Antibody Fv variants against a Lacticaseibacillus Xre family regulator

The target was an Xre family transcriptional regulator from Lacticaseibacillus.

Target sequence, possibly a single domain of the protein: MLLSGEQIKQLRNARRISQVDLSRATGLSASLISSYEAGTRNVTQEASDKIAIAFNGITPINPAERTQTADLDDDKTLVKMNGIPLMPAEKALLKALAKAMLDQRK

Starting Fv, with the heavy (H:) and light (L:) chains each numbered sequentially: VH: QVQLQQWGAGLLKPSETLSLTCAVYGGSFSRFIDSWIRQPPGKGLEWIGEIHSSDEPDYNPSLKSRVTMSVDTSKNQFSLKVSSVTAADTAVYFCARLNVDDPSYYVWGKGTTVTVSS VL: QSVLTQPPSASGTPGQRVSISCSGSSSNIGANSVWWYQQLPGTAPKLLIFGNDKRPSGVPDRFSGSKSGTSASLAISGLRSEDEADYYCAAYDDDLEMRVFGTGTKVTVL

Structure prediction before any mutation:
Amino acid sequence: MLLSGEQIKQLRNARRISQVDLSRATGLSASLISSYEAGTRNVTQEASDKIAIAFNGITPINPAERTQTADLDDDKTLVKMNGIPLMPAEKALLKALAKAMLDQRK
Amino acid sequence: QVQLQQWGAGLLKPSETLSLTCAVYGGSFSRFIDSWIRQPPGKGLEWIGEIHSSDEPDYNPSLKSRVTMSVDTSKNQFSLKVSSVTAADTAVYFCARLNVDDPSYYVWGKGTTVTVSS
Amino acid sequence: QSVLTQPPSASGTPGQRVSISCSGSSSNIGANSVWWYQQLPGTAPKLLIFGNDKRPSGVPDRFSGSKSGTSASLAISGLRSEDEADYYCAAYDDDLEMRVFGTGTKVTVL
């Protein structure tokens, strides 16, 4: 089966992975995947096979699990890592790091 | 909507380096492909290269040794350098930005005329 | 050498249909979708057709594209004076590892 660029975009979005993530999983460059999704290059059979294999190893995220945007500065936002809720002090450190990174964009 | 404004030196002597810049206004795409294309006087179009929002530049293999593209994300600009120019590099140079998700937003600059003296 | 070959010119009177061929090979048109560009005199190219036969928003439906084997065609129905321009096909070439443009066709409205 030969995947199309639109199918690659849809399958990637369903799994919430980036083009860079798919690049790592397939060994194809991120620019090649971008070209496929833009339609500026057609997917080769070899690339299609690699991408299909990568997708078969990654479970789609159902819509109920799709993340909404969340504001880290909102004290009501629950944050977990590996299913474990962060303590308030741990969340405060994460907020401070995020703020420093955002200030660096100026 | 999206507009591209391009600039750079238009008259060069052989062996100099061509340097062009393209700024993007009036839109925000998270996923795009930025390209440079040239057109010698009275002739067709030649792809120089492109740079994707997520990866390294991809160049016309016949020009690759002389061409460098770069991005300044803070200014929403991308640039082209062509070293060791000759009369064969005389052309109108276009920049373009393609929206990966919708080609209806494939926008080209107006072009910069570059002349390499003999 | 040009990789994609187009007739150098085509002409018609207002209201007629004009077709422009684009002849390539298995490594370009045979392997990759065809894009078409319109270049009005003194202006930058504008995308007219992508993905062989798809029109961007704002392109009139009198422009249509098709592909068969290693050849592609652009058709302009209901020819209008503002269609007088140069037209280029384009495709990625897998062997050359670059995007290639056709030789261009000047359309004249008589």

All structures and binding effects described here were predicted, and none was measured.

The first variant carried L:Ser33Tyr in CDR-L1, where the serine hydrogen-bonded to the backbone of Gly39 in a target loop. Versus the starting design, it was predicted to bind far worse. The complex could not be modelled reliably, so the tyrosine's contacts were unknown. A position so close to the target backbone may have had no room for an aromatic ring. The starting Fv remained the working design.

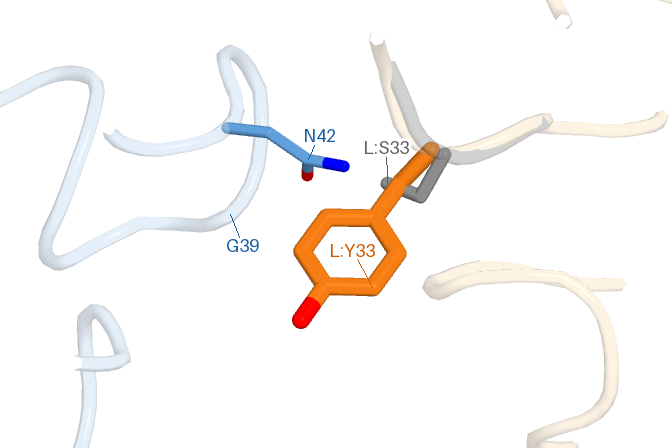
L:Ser33Tyr laid onto the earlier pose, with the old side chain in gray, the new one in orange, and target Gly39 and Asn42 in blue. In every panel, a dashed line is a polar contact in that particular model; only those that persist from model to model count as bonds in the text.

L:Asn32Asp changed the neighbouring residue, which hydrogen-bonded to the backbone of target Asn42. Predicted binding was sharply down, and the edit was dropped. No dependable binding mode emerged. Aspartate is about the size of asparagine but lacks its amide donor, so it may have placed a charge near the target backbone without reaching a compensating partner.

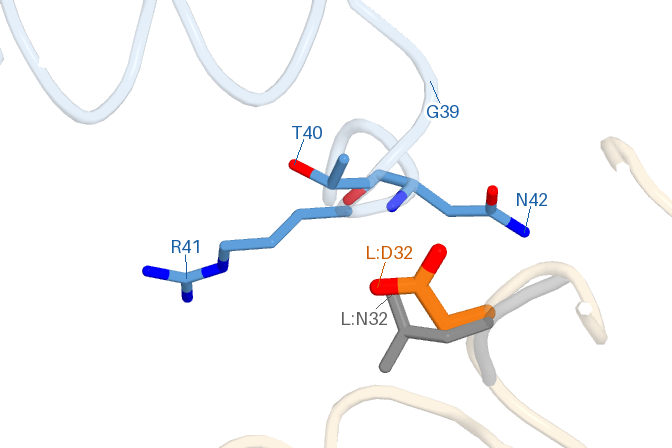
L:Asn32Asp laid onto the earlier pose, beside target Gly39, Thr40, Arg41 and Asn42.

The next variant was H:Asp55Thr/L:Ser33Tyr. In CDR-H2, H:Asp55 lay against target Ala30 and hydrogen-bonded to the backbone of Ala30 and Ser31, while L:Ser33 bonded to target Gly39. Modelled binding with the pair worsened greatly, and neither edit was kept. The placement of the Fv was uncertain. Since the tyrosine alone had caused a large loss, this variant said little about the threonine.

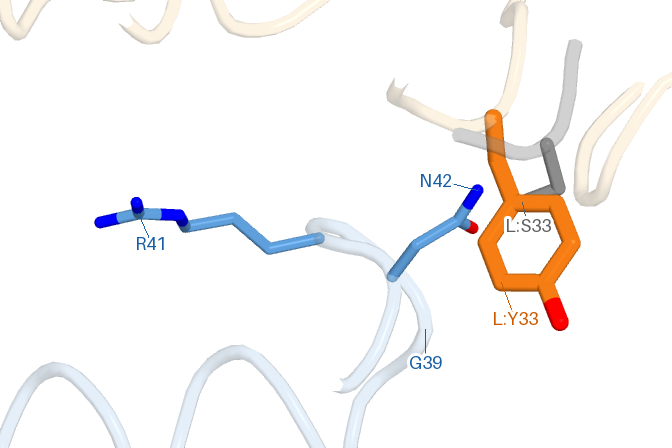
The L:Ser33Tyr edit of the pair, with target Gly39, Arg41 and Asn42.

L:Asn32Val put a branched, nonpolar side chain in place of the amide that bonded to the backbone of target Asn42. Upon this edit, the complex was expected to form far less readily, and the working design stayed as it was. There was no trustworthy pose to inspect. A valine side chain cannot hydrogen-bond, which suggested that the polar link to this loop mattered.

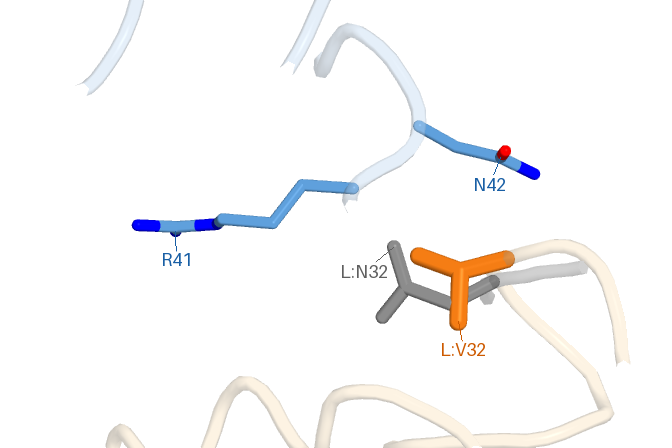
L:Asn32Val superimposed on the earlier pose, near target Arg41 and Asn42.

L:Tyr92Ala removed a CDR-L3 side chain that both rested against target Arg41 and hydrogen-bonded to it. Versus the working design, the variant was predicted to bind about equally well. Alanine still touched Arg41, and L:Asp94 gained a salt bridge to it, which may have offset the missing hydrogen bond. Elsewhere, H:Arg31 lost its packing with target Gln19, H:Val100 its packing with target Glu37, and L:Trp35 its bond to the backbone of target Gly39. The ring appeared dispensable, although the working design retained it.

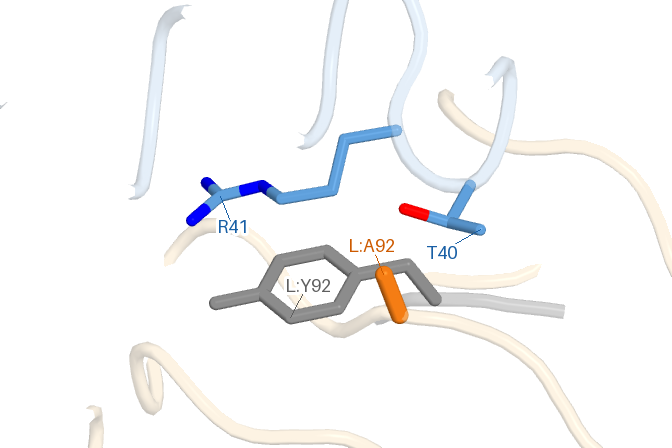
L:Tyr92Ala with target Thr40 and Arg41.

H:Ser54Ile/H:Asp55Gln altered adjacent CDR-H2 residues. The serine only grazed target Val20 and Ala30, whereas the aspartate held the backbone of target Ala30 and Ser31. Computed binding was essentially flat, and the pair was not carried forward. Isoleucine found no lasting contact, and glutamine kept the packing with Ala30 and the backbone bond to Ser31. H:Asp58 gained a hydrogen bond to target Ser31, while H:Arg31, H:Val100 and L:Trp35 lost the same contacts as in the preceding variant. The gains and losses may have roughly cancelled.

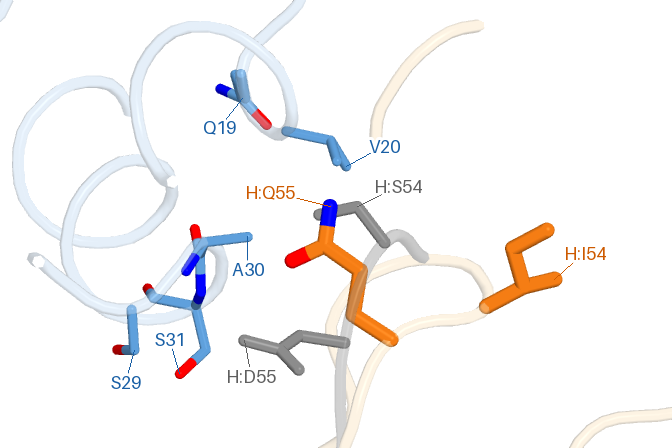
H:Ser54Ile/H:Asp55Gln with target Gln19, Val20, Ser29, Ala30 and Ser31.

H:Val100Tyr/L:Tyr92Arg changed both CDR3 loops. The valine sat against Glu37 and Ala38 on a target helix, and the light-chain tyrosine engaged target Arg41. Predicted binding with these edits worsened greatly, and both were set aside. The Fv had no convincing position on the target. Crowding of the helix by the new ring and repulsion between the new arginine and Arg41 were both plausible, but neither edit was tried alone.

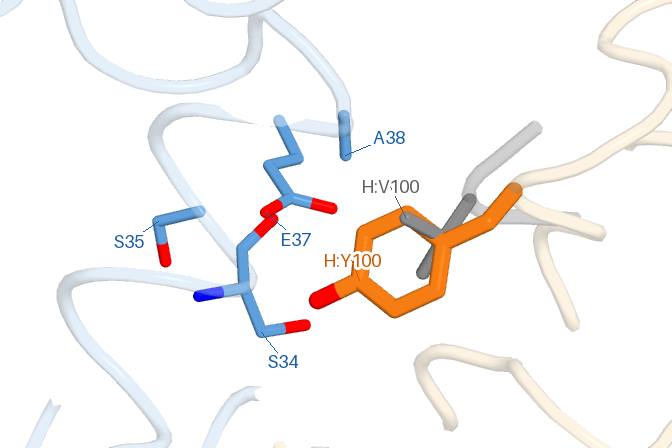
H:Val100Tyr laid onto the earlier pose, with target Ser34, Ser35, Glu37 and Ala38.

H:Ile33Tyr/L:Asn32Glu replaced a CDR-H1 isoleucine that brushed target Ser34, Ala38 and Thr40, along with the asparagine bonded to target Asn42. Upon these edits, the complex was predicted to form less readily, so the working design was unchanged. The model was too uncertain to supply contacts, and this variant by itself could not show which edit was responsible.

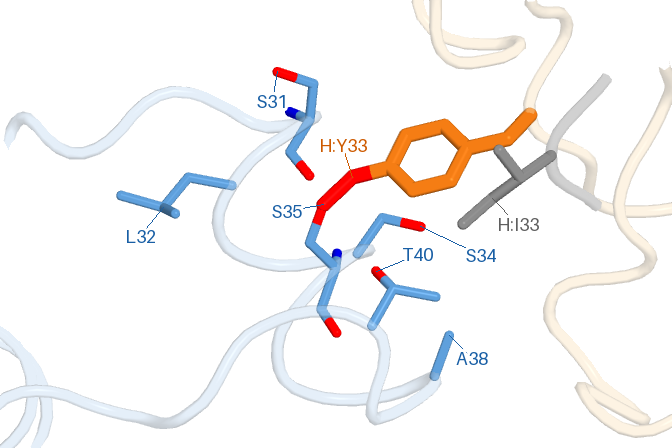
H:Ile33Tyr with target Ser31, Leu32, Ser34, Ser35, Ala38 and Thr40.

L:Asn32Glu was then made alone, again replacing the amide at the backbone of target Asn42. Versus the working design, it was predicted to bind better. Glutamate preserved a backbone bond to Asn42, lay along target Arg41 and formed a salt bridge with it. Its extra methylene probably gave it a reach that aspartate lacked. Across the interface, H:Glu56 gained packing with target Ala30 and bonds to the backbone of Ala30 and Ser31, although the packing at target Gln19 and Glu37 and the L:Trp35 bond to target Gly39 were lost. This variant became the working design, and it pointed to H:Ile33Tyr as the harmful half of the preceding pair.

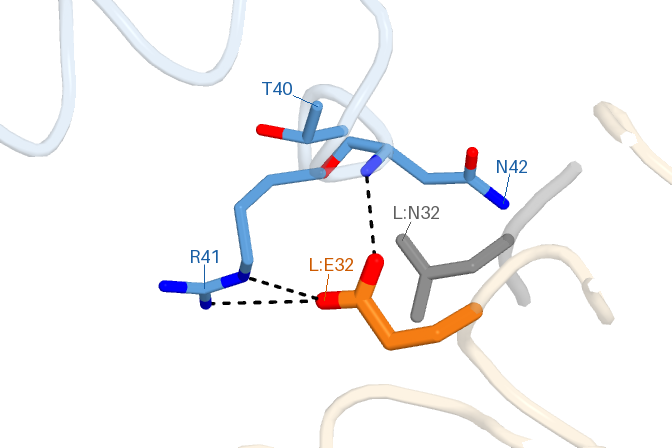
L:Asn32Glu with target Thr40, Arg41 and Asn42.

H:Ile33Phe/H:Glu56Trp introduced two aromatic rings. The isoleucine now made only glancing contact with target Ala38 and Thr40, while the glutamate touched target Ala30 and Ser31 and bonded to their backbone. Computed binding was far down, and the pair was dropped. Phenylalanine pressed against target Ser34, Ser35, Ala38 and Thr40. Tryptophan covered target Val20, Ala30 and Ser31, but without the backbone bonds. Either the loss of those bonds or crowding at H:33 could have outweighed the added packing.

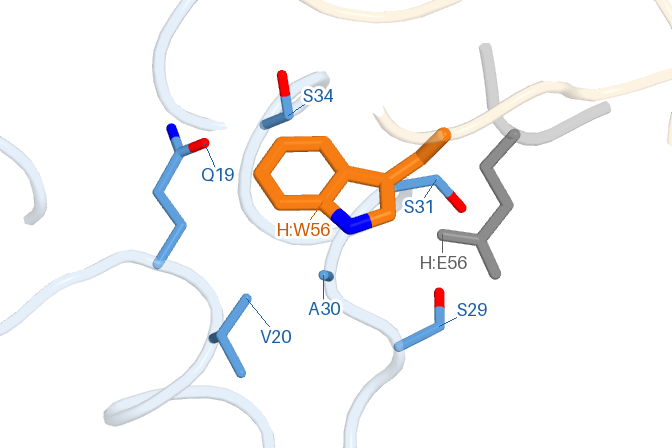
H:Glu56Trp with target Gln19, Val20, Ser29, Ala30, Ser31 and Ser34.

H:Ile33Trp changed only the isoleucine at the fringe of target Ala38 and Thr40. Modelled binding with this edit worsened greatly, and isoleucine was retained. No reliable complex was obtained, so the cause could only be inferred, but the space facing the target helix was probably too tight for an indole.

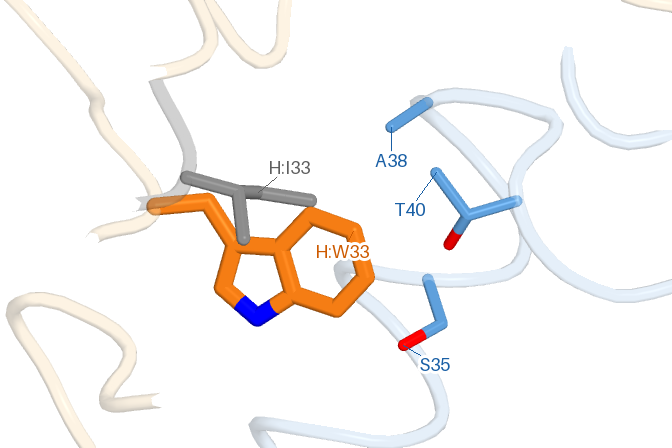
H:Ile33Trp with target Ser35, Ala38 and Thr40.

L:Gly51Gln added a side chain in CDR-L2, where glycine had no consistent contact with the target. Upon this edit, the complex was expected to form more readily. Glutamine hydrogen-bonded to the backbone of target Ala38, and spanning that gap with an amide was the likely benefit. H:Arg31 also gained packing and a hydrogen bond with target Gln19, and H:Val100 returned to target Glu37. In exchange, H:His52 left target Ser35, L:Ser33 lost a bond to target Asn42, and L:Glu32 lost its salt bridge to target Arg41. The edit joined L:Asn32Glu in the working design.

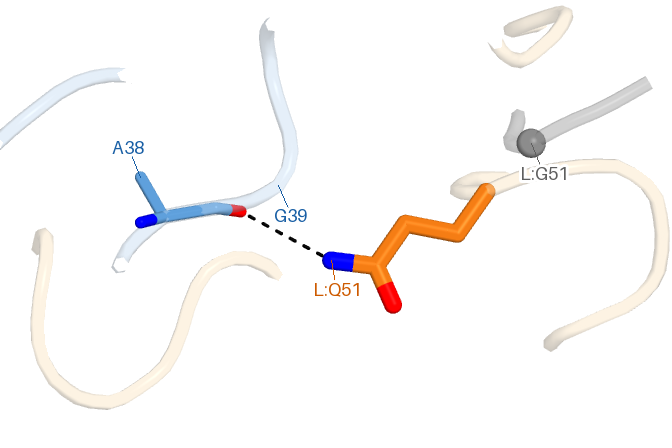
L:Gly51Gln with target Ala38 and Gly39.

H:Arg31Tyr/H:Asp55Gly came next. The CDR-H1 arginine touched and hydrogen-bonded to target Gln19 and formed a salt bridge with target Glu37, but it also sat near the positive charges of target Lys9 and Arg12. The aspartate by then had no stable target contact. Versus the working design, the pair was predicted to bind better, and both edits were carried forward. Tyrosine lay against Arg12 and Gln19 and hydrogen-bonded to Arg12, glycine made no lasting contact, and the H:Val100 backbone gained a bond to Lys9. Relief of charge repulsion may have outweighed the lost salt bridge, though glycine could also have helped by relaxing CDR-H2. No variant separated the two effects.

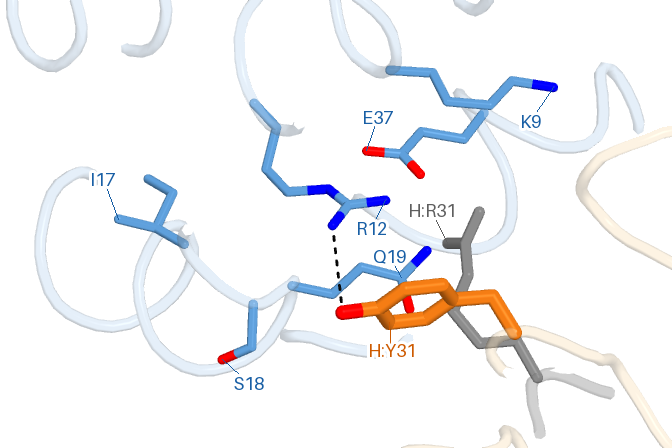
H:Arg31Tyr with target Lys9, Arg12, Ile17, Ser18, Gln19 and Glu37.

H:Ile33Tyr was tried alone on this background, where the isoleucine skimmed target Ser34, Ser35, Ala38 and Thr40. Predicted binding was steeply down, and the edit was not kept. Tyrosine fitted against target Ser31, Ser34 and Ser35, hydrogen-bonding to the Ser31 side chain and to the backbone of Ser31 and Ser35. Nearby binder residues also made new contacts, but H:Tyr31 lost its hold on target Arg12 and H:Glu56 lost its bond to the backbone of target Ala30. The ring seemed to gain its contacts by shifting the heavy chain away from more valuable ones.

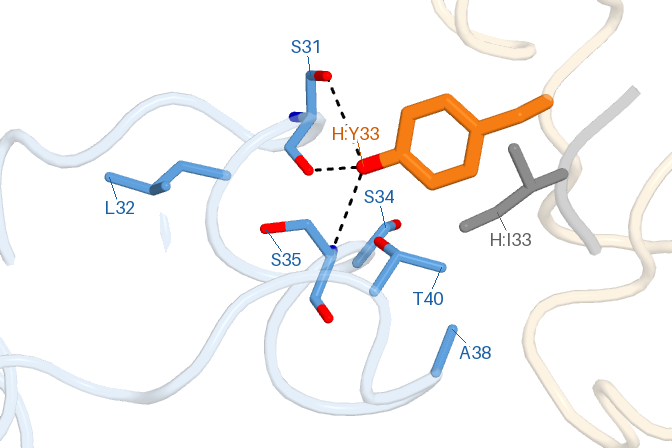
H:Ile33Tyr as a single edit, with target Ser31, Leu32, Ser34, Ser35, Ala38 and Thr40.

H:Glu50Ser shortened a CDR-H2 residue that only just reached target Ser35. Computed binding with this edit worsened, and glutamate stayed. Serine made no persistent contact with the target. So small a change in contacts did not explain the loss, although the glutamate may have supported the surrounding loops.

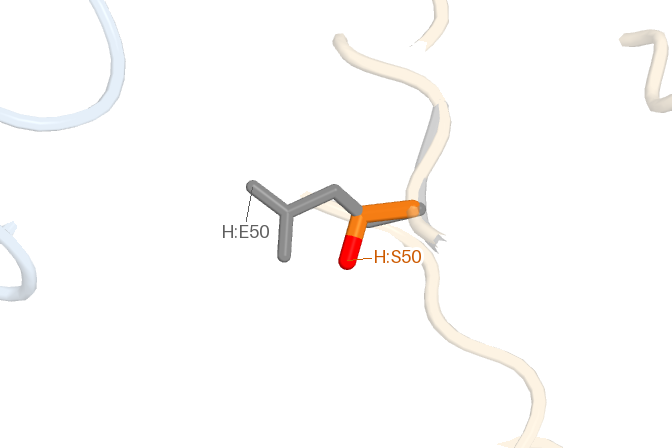
H:Glu50Ser with the earlier binder laid onto the new pose and no target residue close enough to be drawn.

The best design overall carried H:Arg31Tyr/H:Asp55Gly/L:Asn32Glu/L:Gly51Gln. It was predicted to bind far better than the starting Fv, and its interface was modelled with confidence.

Final sequence: VH: QVQLQQWGAGLLKPSETLSLTCAVYGGSFSYFIDSWIRQPPGKGLEWIGEIHSSGEPDYNPSLKSRVTMSVDTSKNQFSLKVSSVTAADTAVYFCARLNVDDPSYYVWGKGTTVTVSS VL: QSVLTQPPSASGTPGQRVSISCSGSSSNIGAESVWWYQQLPGTAPKLLIFQNDKRPSGVPDRFSGSKSGTSASLAISGLRSEDEADYYCAAYDDDLEMRVFGTGTKVTVL

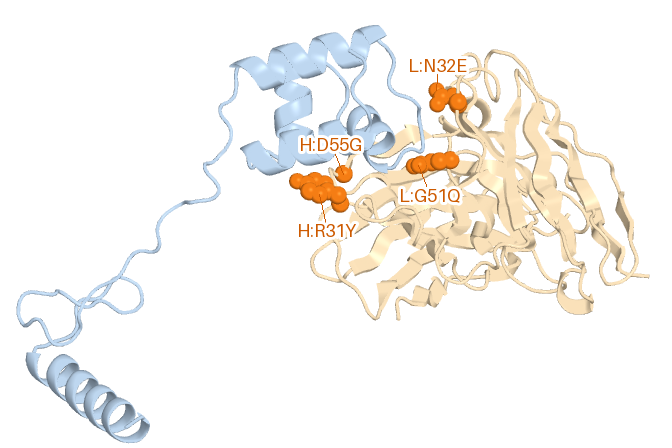
The whole final complex, with the target in pale blue, the binder in pale orange and the side chains that differ from the start as orange spheres.

Along the target stretch from Ala38 to Asn42, the predictions favored polar side chains able to reach the backbone: L:Gln51 at Ala38, L:Arg99 at Thr40 and L:Glu32 at Asn42. L:Trp35 added packing with Thr40, and the L:Ala31 backbone bonded to Asn42. Target Arg41 was flanked by L:Glu32 and L:Tyr92 and paired with L:Asp94, although alanine served about as well at L:92 in the starting design.

On the heavy chain, the favored design had a neutral aromatic residue, H:Tyr31, beside target Arg12 and Gln19, introduced together with glycine at H:55. Polar H:His52, H:Glu56 and H:Asp58 supplied hydrogen bonds along target Ala30, Ser31 and Ser34, while compact H:Val100 and H:Pro103 covered target Ala38. The predictions disfavored aromatic rings at H:33, tyrosine at L:33, aspartate or valine at L:32, and serine at H:50. H:Glu56Trp, H:Val100Tyr and L:Tyr92Arg were suspect too, but appeared only in paired edits. Overall, the models favored reaching unused polar groups on this target over adding bulk where the binder already lay close.